The target was a polymerase beta nucleotidyltransferase domain-containing protein, or possibly one domain of it: MRNDRLNKLLSLAKKDKEIVAVLLFGSHARGRVKTTSDVDVCLVLKHEKNSFSKRLEYSTISDNIDVQVFQMLPMYIKIRVLKEGNVLLCKDEDFLYKIALETVKDFEQYKKAYLTYLDVVARG

The starting design was an 86-residue minibinder: QEEEDRKERETYRKILMLLAEYAGKKKASRYYSSSEDEFEAFESLFDSVMKLQKGLSPKLQQVAFKLLLSVVLDGDEAFEEALAQQ

Here is the predicted structure of the unmutated complex.
């Protein structure tokens, strides 16, 4: 496995004031590596403004690194990133823990609403 | 050096005990009273682990974070069953 580009990404992220954390997730975090060897990396940003620009900026480092921004992800994917991801860099643990807590709370509210809906439908 | 290792082991053990206590209460299941009670439990657990994990090495900090998420997200069998409809 070639990690030079991932290390370059992490070095840039360390210096980037807008990046709070970097997580490795997807098939690479689970130990499966595709023949094209895409690495899924999730950036946690301090501010959501310019999330698209930041994603593009980091995506240029390597064709083999698929870059996502946590704040741009659907809730289900956020949960997968948190549950399965490996934290490669964290500059502010308080922020990471708070955004994780917020995401878990949103997920629990969604689950309760969804299960209530299913119960109503089952009754006919 | 050994003092640092001992303190790290003690801190990690405290985190494990907090997680086990939470998991035990969740497994009892009959105490699901409201979303506010559950959120308060999440906030308390997250806050405690966040503060304690600062005394750990980077490797154990990652382990602690993953264990926390695993515990709070695990055991949602009704929701998992609903999503797994064949």

The site was mostly helical. Target residues Ile79, Leu82, Leu96, Tyr97, Ala100, Leu101, Val104 and Phe107 offered a largely nonpolar surface, with acidic Glu93 and Asp94 at one end and Lys105, Glu108, Lys111 and Lys112 toward the other. Asn86 and Val87 lay in a strand. The binder met this site with its second, third and fourth helices and a loop.

All structures and changes in binding described here were computed, and none was checked by experiment. Each variant was made from, and compared with, the best design so far, called the working design.

## Variant 1: L68D, D76N, F79I

Binder Leu68 rested on target Tyr97, and binder Asp76 formed a salt bridge with target Lys111 near the like-charged Glu108. Binder Phe79 lay against the target's Phe107, Tyr110, Lys111 and Tyr114.

The variant was a much poorer predicted binder and was discarded. It could not be placed reliably on the target. A charge beside an aromatic ring, a lost salt bridge and a smaller hydrophobic side chain could each have contributed.

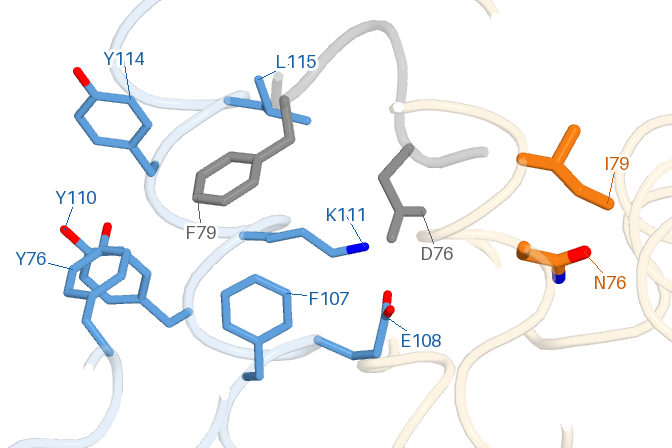
F79I and D76N, overlaid on the working design's pose near target Phe107, Lys111 and Tyr114, with old side chains gray, new ones orange and target residues blue. These views use one predicted model apiece and draw its polar contacts as dashes; the text follows the consensus of the predictions, so the two can differ.

## Variant 2: E38H, Q62E, A82P

Binder Glu38 paired with target Lys112 but sat close to target Glu108. Binder Gln62 touched target Asn86 and Val87, hydrogen bonding to the latter's backbone, while binder Ala82 only grazed target Tyr114.

These swaps gave a far poorer predicted binder with no dependable binding mode, and none was kept. Proline may have disrupted the fourth helix, and glutamate lacks the amide hydrogens that glutamine can donate, but neither effect was isolated.

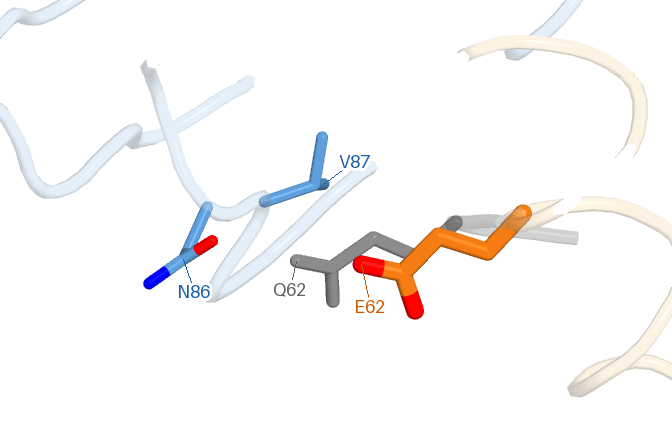
Q62E beside target Asn86 and Val87.

## Variant 3: M50R

Binder Met50, in the second helix, lay against target Asp94 and Tyr97.

With arginine there, the design was a better predicted binder and became the working design. Arg50 kept both contacts and added a salt bridge to Asp94. Its long stem could lie along the tyrosine while its charged tip met the acid, a plausible source of the gain. Other changes may also have mattered: binder Glu77 paired with target Lys83, binder Glu80 and Leu83 reached target Phe107, and binder Phe46 left Tyr97.

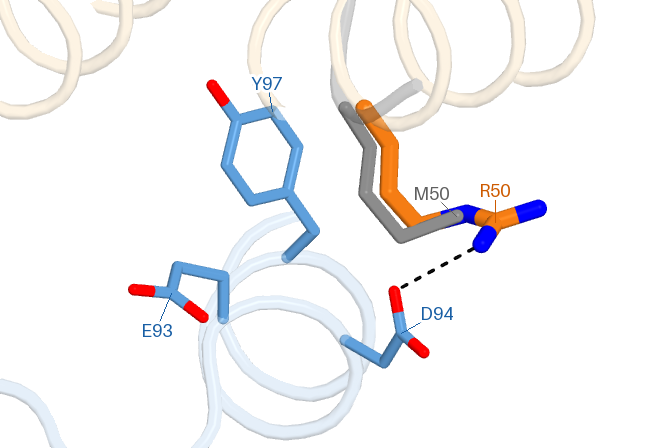
M50R with target Glu93, Asp94 and Tyr97.

## Variant 4: E38L, Q62N, L69V

In the working design, binder Glu38 was still near target Glu108, binder Gln62 hydrogen bonded to the backbone of target Val87, and binder Leu69 touched target Leu82.

The result was a better predicted binder, and all three swaps were carried forward alongside Arg50. Leu38 rested against Glu108, replacing a like-charge encounter with a neutral contact. Asn62 kept the backbone bond and also touched target Asn86, while Val69 met both Leu82 and Lys83 of the target. Relief of repulsion and a closer fit of the third helix were both plausible, but the credit could not be divided.

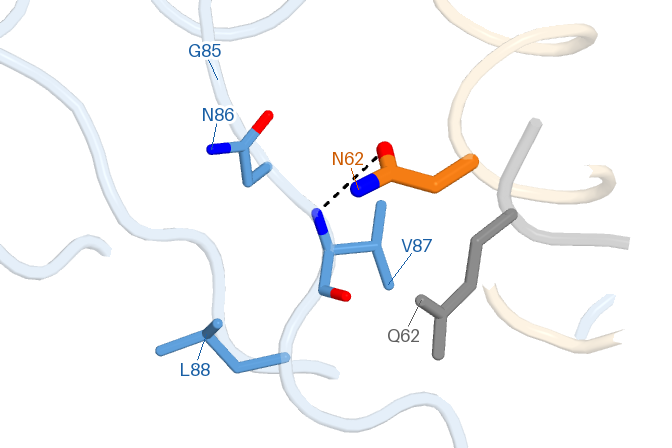
Q62N next to target Gly85, Asn86, Val87 and Leu88.

## Variant 5: S34N, V69Y, F79E

Binder Ser34 sat in a loop without lasting target contact. Binder Val69 nestled against target Leu82 and Lys83, and binder Phe79 covered the target patch around Phe107 and Tyr114.

A much poorer predicted binder resulted, its position on the target uncertain, and the working design stood. Tyrosine may have been too bulky for the space that valine filled, although the other swaps could have contributed.

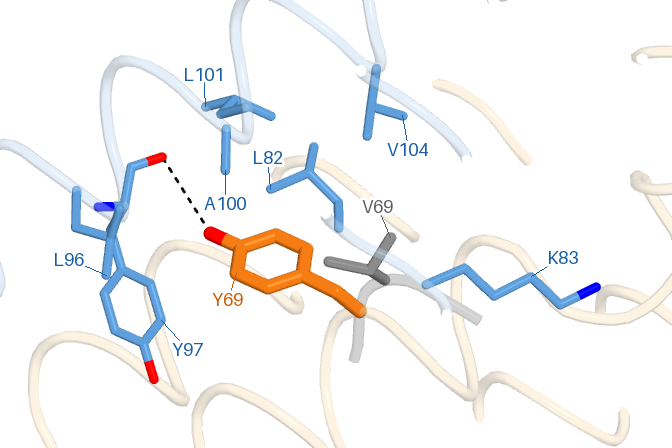
V69Y among target Leu82, Lys83, Leu96, Tyr97 and Ala100.

## Variant 6: F46Q

The ring of binder Phe46 lay across target Ala100, Leu101 and Val104.

This single swap made a far poorer predicted binder and was dropped. Of those neighbors, Gln46 retained only Leu101. Farther off, binder Gln53 and Lys54 lost their polar links to target Glu93, and binder Leu38 left target Glu108. The nonpolar patch probably needed a broad hydrophobic cover that a polar amide could not supply.

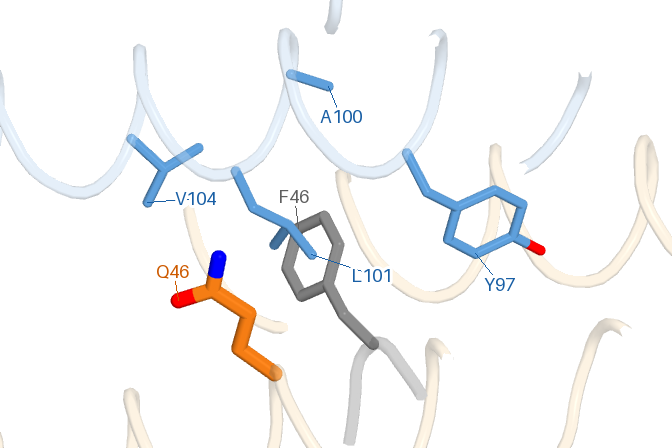
F46Q facing target Tyr97, Ala100, Leu101 and Val104.

## Variant 7: Q53V, F65S, D76L

Binder Gln53 hydrogen bonded to target Glu93 and touched Tyr97. Binder Phe65 sat among target Leu82, Leu96, Tyr97 and Ala100, and binder Asp76 contacted target Phe107 and paired with Lys111.

The combination was a much poorer predicted binder and was set aside. No trustworthy complex emerged. Serine would probably have left a cavity where the ring had been, but the loss of polar interactions at positions 53 and 76 could also have been responsible.

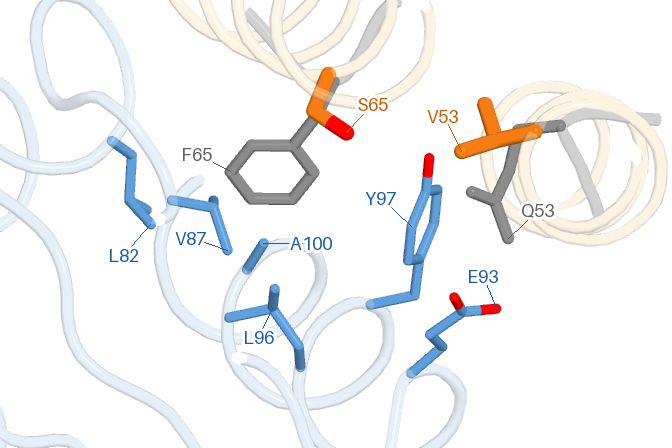
F65S and Q53V, overlaid on the working design's pose near target Leu82, Glu93, Leu96 and Tyr97.

## Variant 8: E77R

Binder Glu77, in the fourth helix, had no persistent target contact in the current working design.

Reversing its charge gave a comparable predicted binder, so glutamate stayed. Arg77 made no lasting contact either, which suggested that the earlier pairing with target Lys83 was incidental.

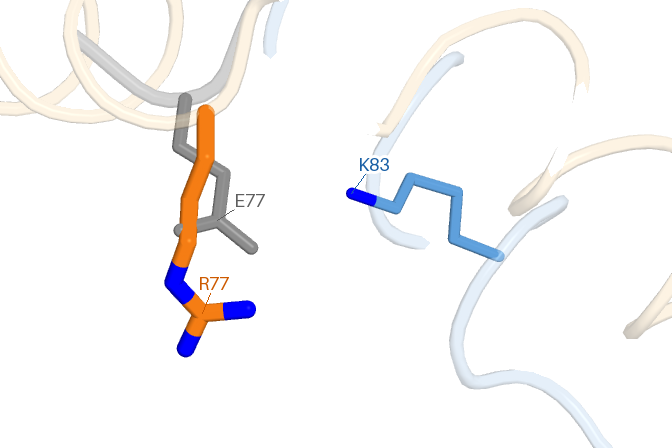
E77R shown with target Lys83.

## Variant 9: F46E

This swap again replaced binder Phe46, which covered target Ala100, Leu101 and Val104.

The variant was a far poorer predicted binder and was not kept. Unlike the glutamine variant, it could not be positioned with confidence. Burying a carboxylate against nonpolar side chains is costly, and both results pointed to a need for hydrophobic bulk here.

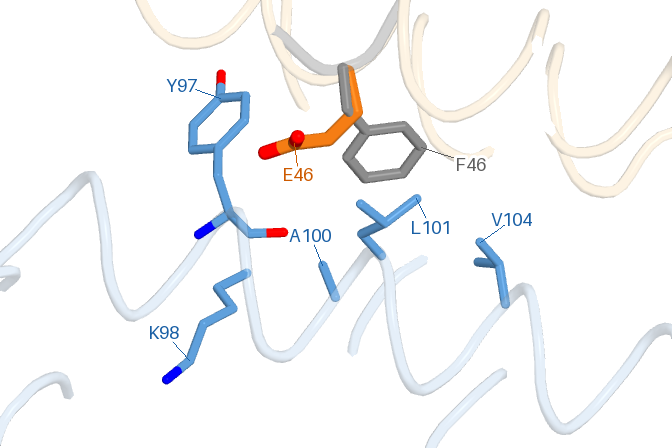
F46E, overlaid on the working design's pose beside target Ala100, Leu101 and Val104.

## Variant 10: L38M

Binder Leu38 leaned against target Glu108.

Methionine made neither a better nor a poorer predicted binder, and leucine was retained. Met38 held the same contact, and binder Phe42 also reached Glu108. The exact shape of the nonpolar side chain seemed to matter little.

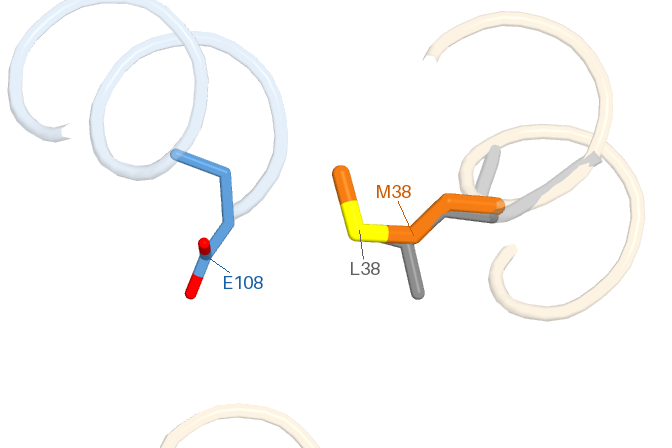
L38M beside target Glu108.

## Variant 11: L68F, F79T, A84R

Binder Leu68 touched target Tyr97, binder Phe79 lay on target Phe107, Tyr110, Lys111 and Tyr114, and binder Ala84 met target Tyr76.

Together the swaps produced a much poorer predicted binder, with no reliable placement, and were discarded. Larger residues at 68 or 84 might have crowded the target's tyrosines, and threonine offered less surface at 79. The cause remained unresolved.

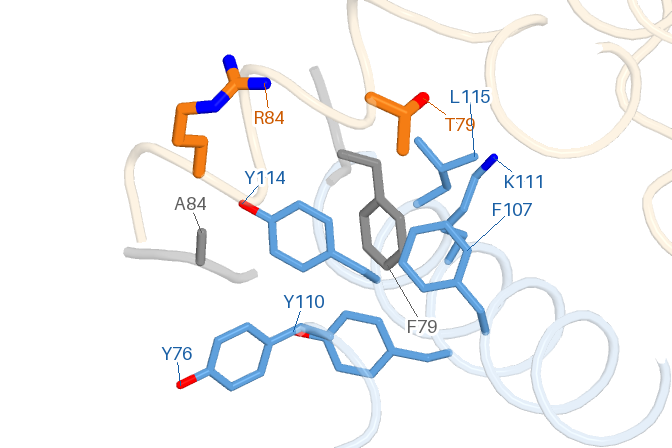
F79T and A84R with target Tyr76, Phe107, Tyr110 and Tyr114.

## Variant 12: L38I

The residue replaced was again binder Leu38, the neighbor of target Glu108.

As a predicted binder, the variant was about level with the working design, which remained in place. Ile38 still touched Glu108, although some contacts shifted elsewhere. Leucine, methionine and isoleucine thus all appeared to suit this position, perhaps because each avoided charge repulsion.

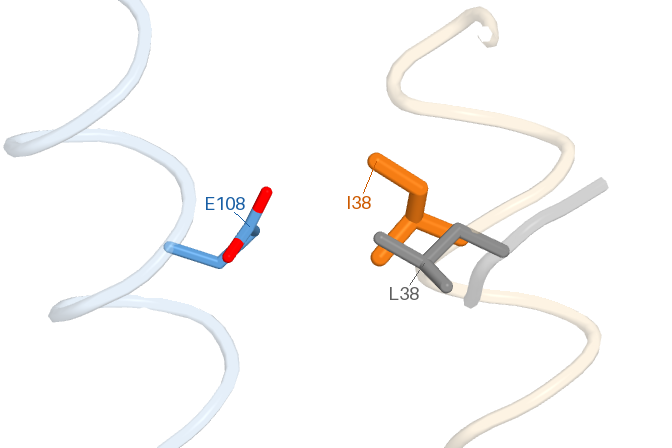
L38I beside target Glu108.

## Variant 13: S44E, F79E, E80V

Binder Ser44 had no regular target partner. Binder Phe79 lay on target Phe107, Tyr110, Lys111 and Tyr114, while binder Glu80 paired with target Lys83 and touched Phe107.

The variant was a similar predicted binder and was not adopted. Glu44 stayed clear of the target, Glu79 kept only Lys111, and Val80 settled against target Ile79 and Phe107. Valine's nonpolar contacts may have offset the missing ring. Phe79 was therefore dispensable in at least this setting, which shifted suspicion in variant 5 toward V69Y.

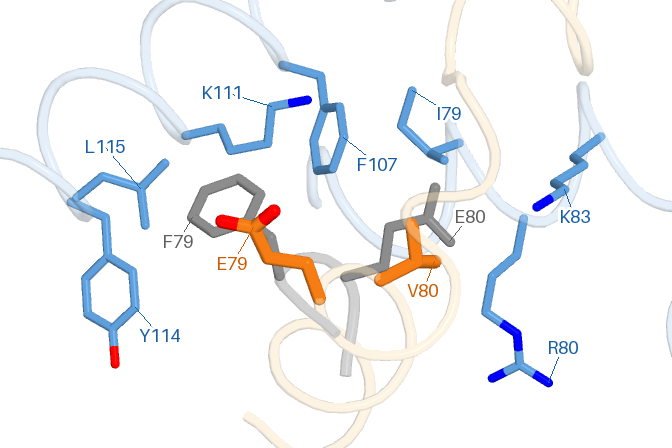
F79E and E80V near target Ile79, Lys83, Phe107 and Lys111.

## Variant 14: F39L

Binder Phe39 rested on target Lys105, Glu108 and Gln109.

Leucine yielded an essentially equivalent predicted binder, so Phe39 stayed. Leu39 touched the same residues. Their aliphatic stems apparently did not require an aromatic partner.

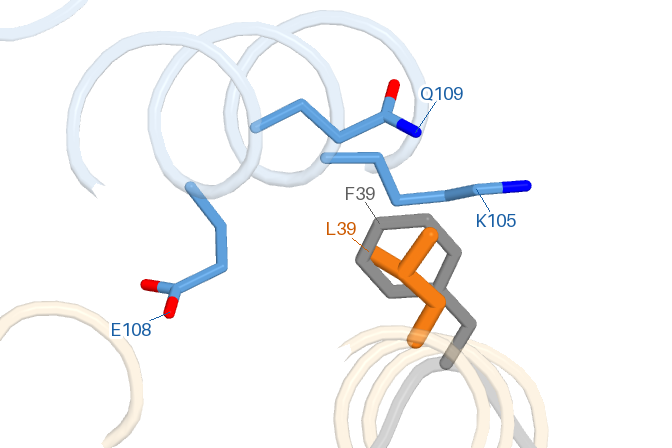
F39L against target Lys105, Glu108 and Gln109.

## Variant 15: F42Y, E43R, Q53Y

Binder Phe42 contacted target Val104. Binder Glu43 touched target Leu101 and formed a salt bridge with Lys105, and binder Gln53 hydrogen bonded to target Glu93 beside Tyr97.

This was a poorer predicted binder, and the swaps were dropped. Tyr42 spread onto target Leu101, Lys105 and Glu108, and Tyr53 preserved the bond to Glu93. Arg43, however, kept only Leu101, and binder Leu38 and Phe39 lost contact with Glu108. Replacing the partner of Lys105 with another positive charge was a likely cause, though it was not tested alone.

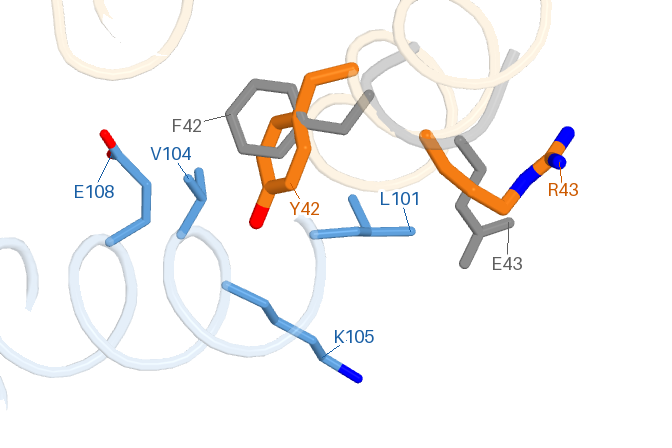
F42Y and E43R with target Leu101, Val104, Lys105 and Glu108.

## Variant 16: R50V

Binder Arg50 lay along target Tyr97 and formed a salt bridge with target Asp94.

Valine left the design about as good a predicted binder, and arginine was kept. Val50 touched target Glu93 and Tyr97, and binder Phe46 regained Tyr97. The salt bridge was thus not essential in this background. Renewed nonpolar contact may have compensated, but the contacts did not fully explain the earlier gain over methionine.

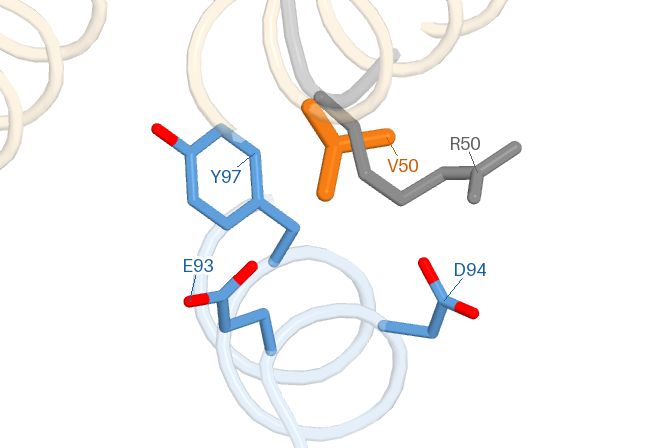
R50V with target Glu93, Asp94 and Tyr97.

## The final design

The best design overall was variant 4, carrying E38L, M50R, Q62N and L69V. It was a far better predicted binder than the starting design, and its interface was modelled with confidence.

Its sequence was: QEEEDRKERETYRKILMLLAEYAGKKKASRYYSSSEDLFEAFESLFDSVRKLQKGLSPKLQNVAFKLLVSVVLDGDEAFEEALAQQ

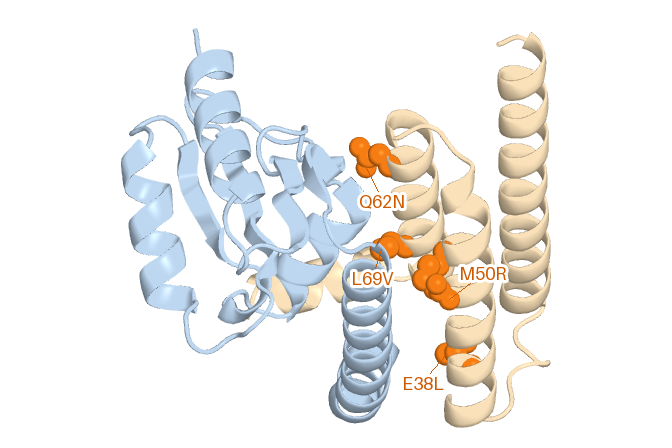
The final complex, with the target pale blue, the binder pale orange and the side chains that differ from the start as orange spheres.

## What the target wanted

The predictions favored a hydrophobic center, most clearly binder Phe46 over target Ala100, Leu101 and Val104. Binder Phe65 and a compact Val69 beside target Leu82 extended that center, though the evidence for them came from combined swaps. Nonpolar residues suited binder positions 38 and 39, with some freedom of shape.

Around this center, the favored design matched the target's polar groups: binder Glu43 with Lys105, Gln53 with Glu93, Lys54 with Glu93 and Asp94, Asp76 with Lys111, and Asn62 with the Val87 backbone. Binder position 50 accepted arginine or valine against target Tyr97, position 77 tolerated either charge, and Phe79 could be replaced when accompanied by S44E and E80V.

The predictions argued most firmly against a polar or charged residue at binder position 46. More tentatively, they disfavored a bulky ring at 69, a small polar residue at 65, proline in the fourth helix, and like charges facing target Lys105 or Glu108.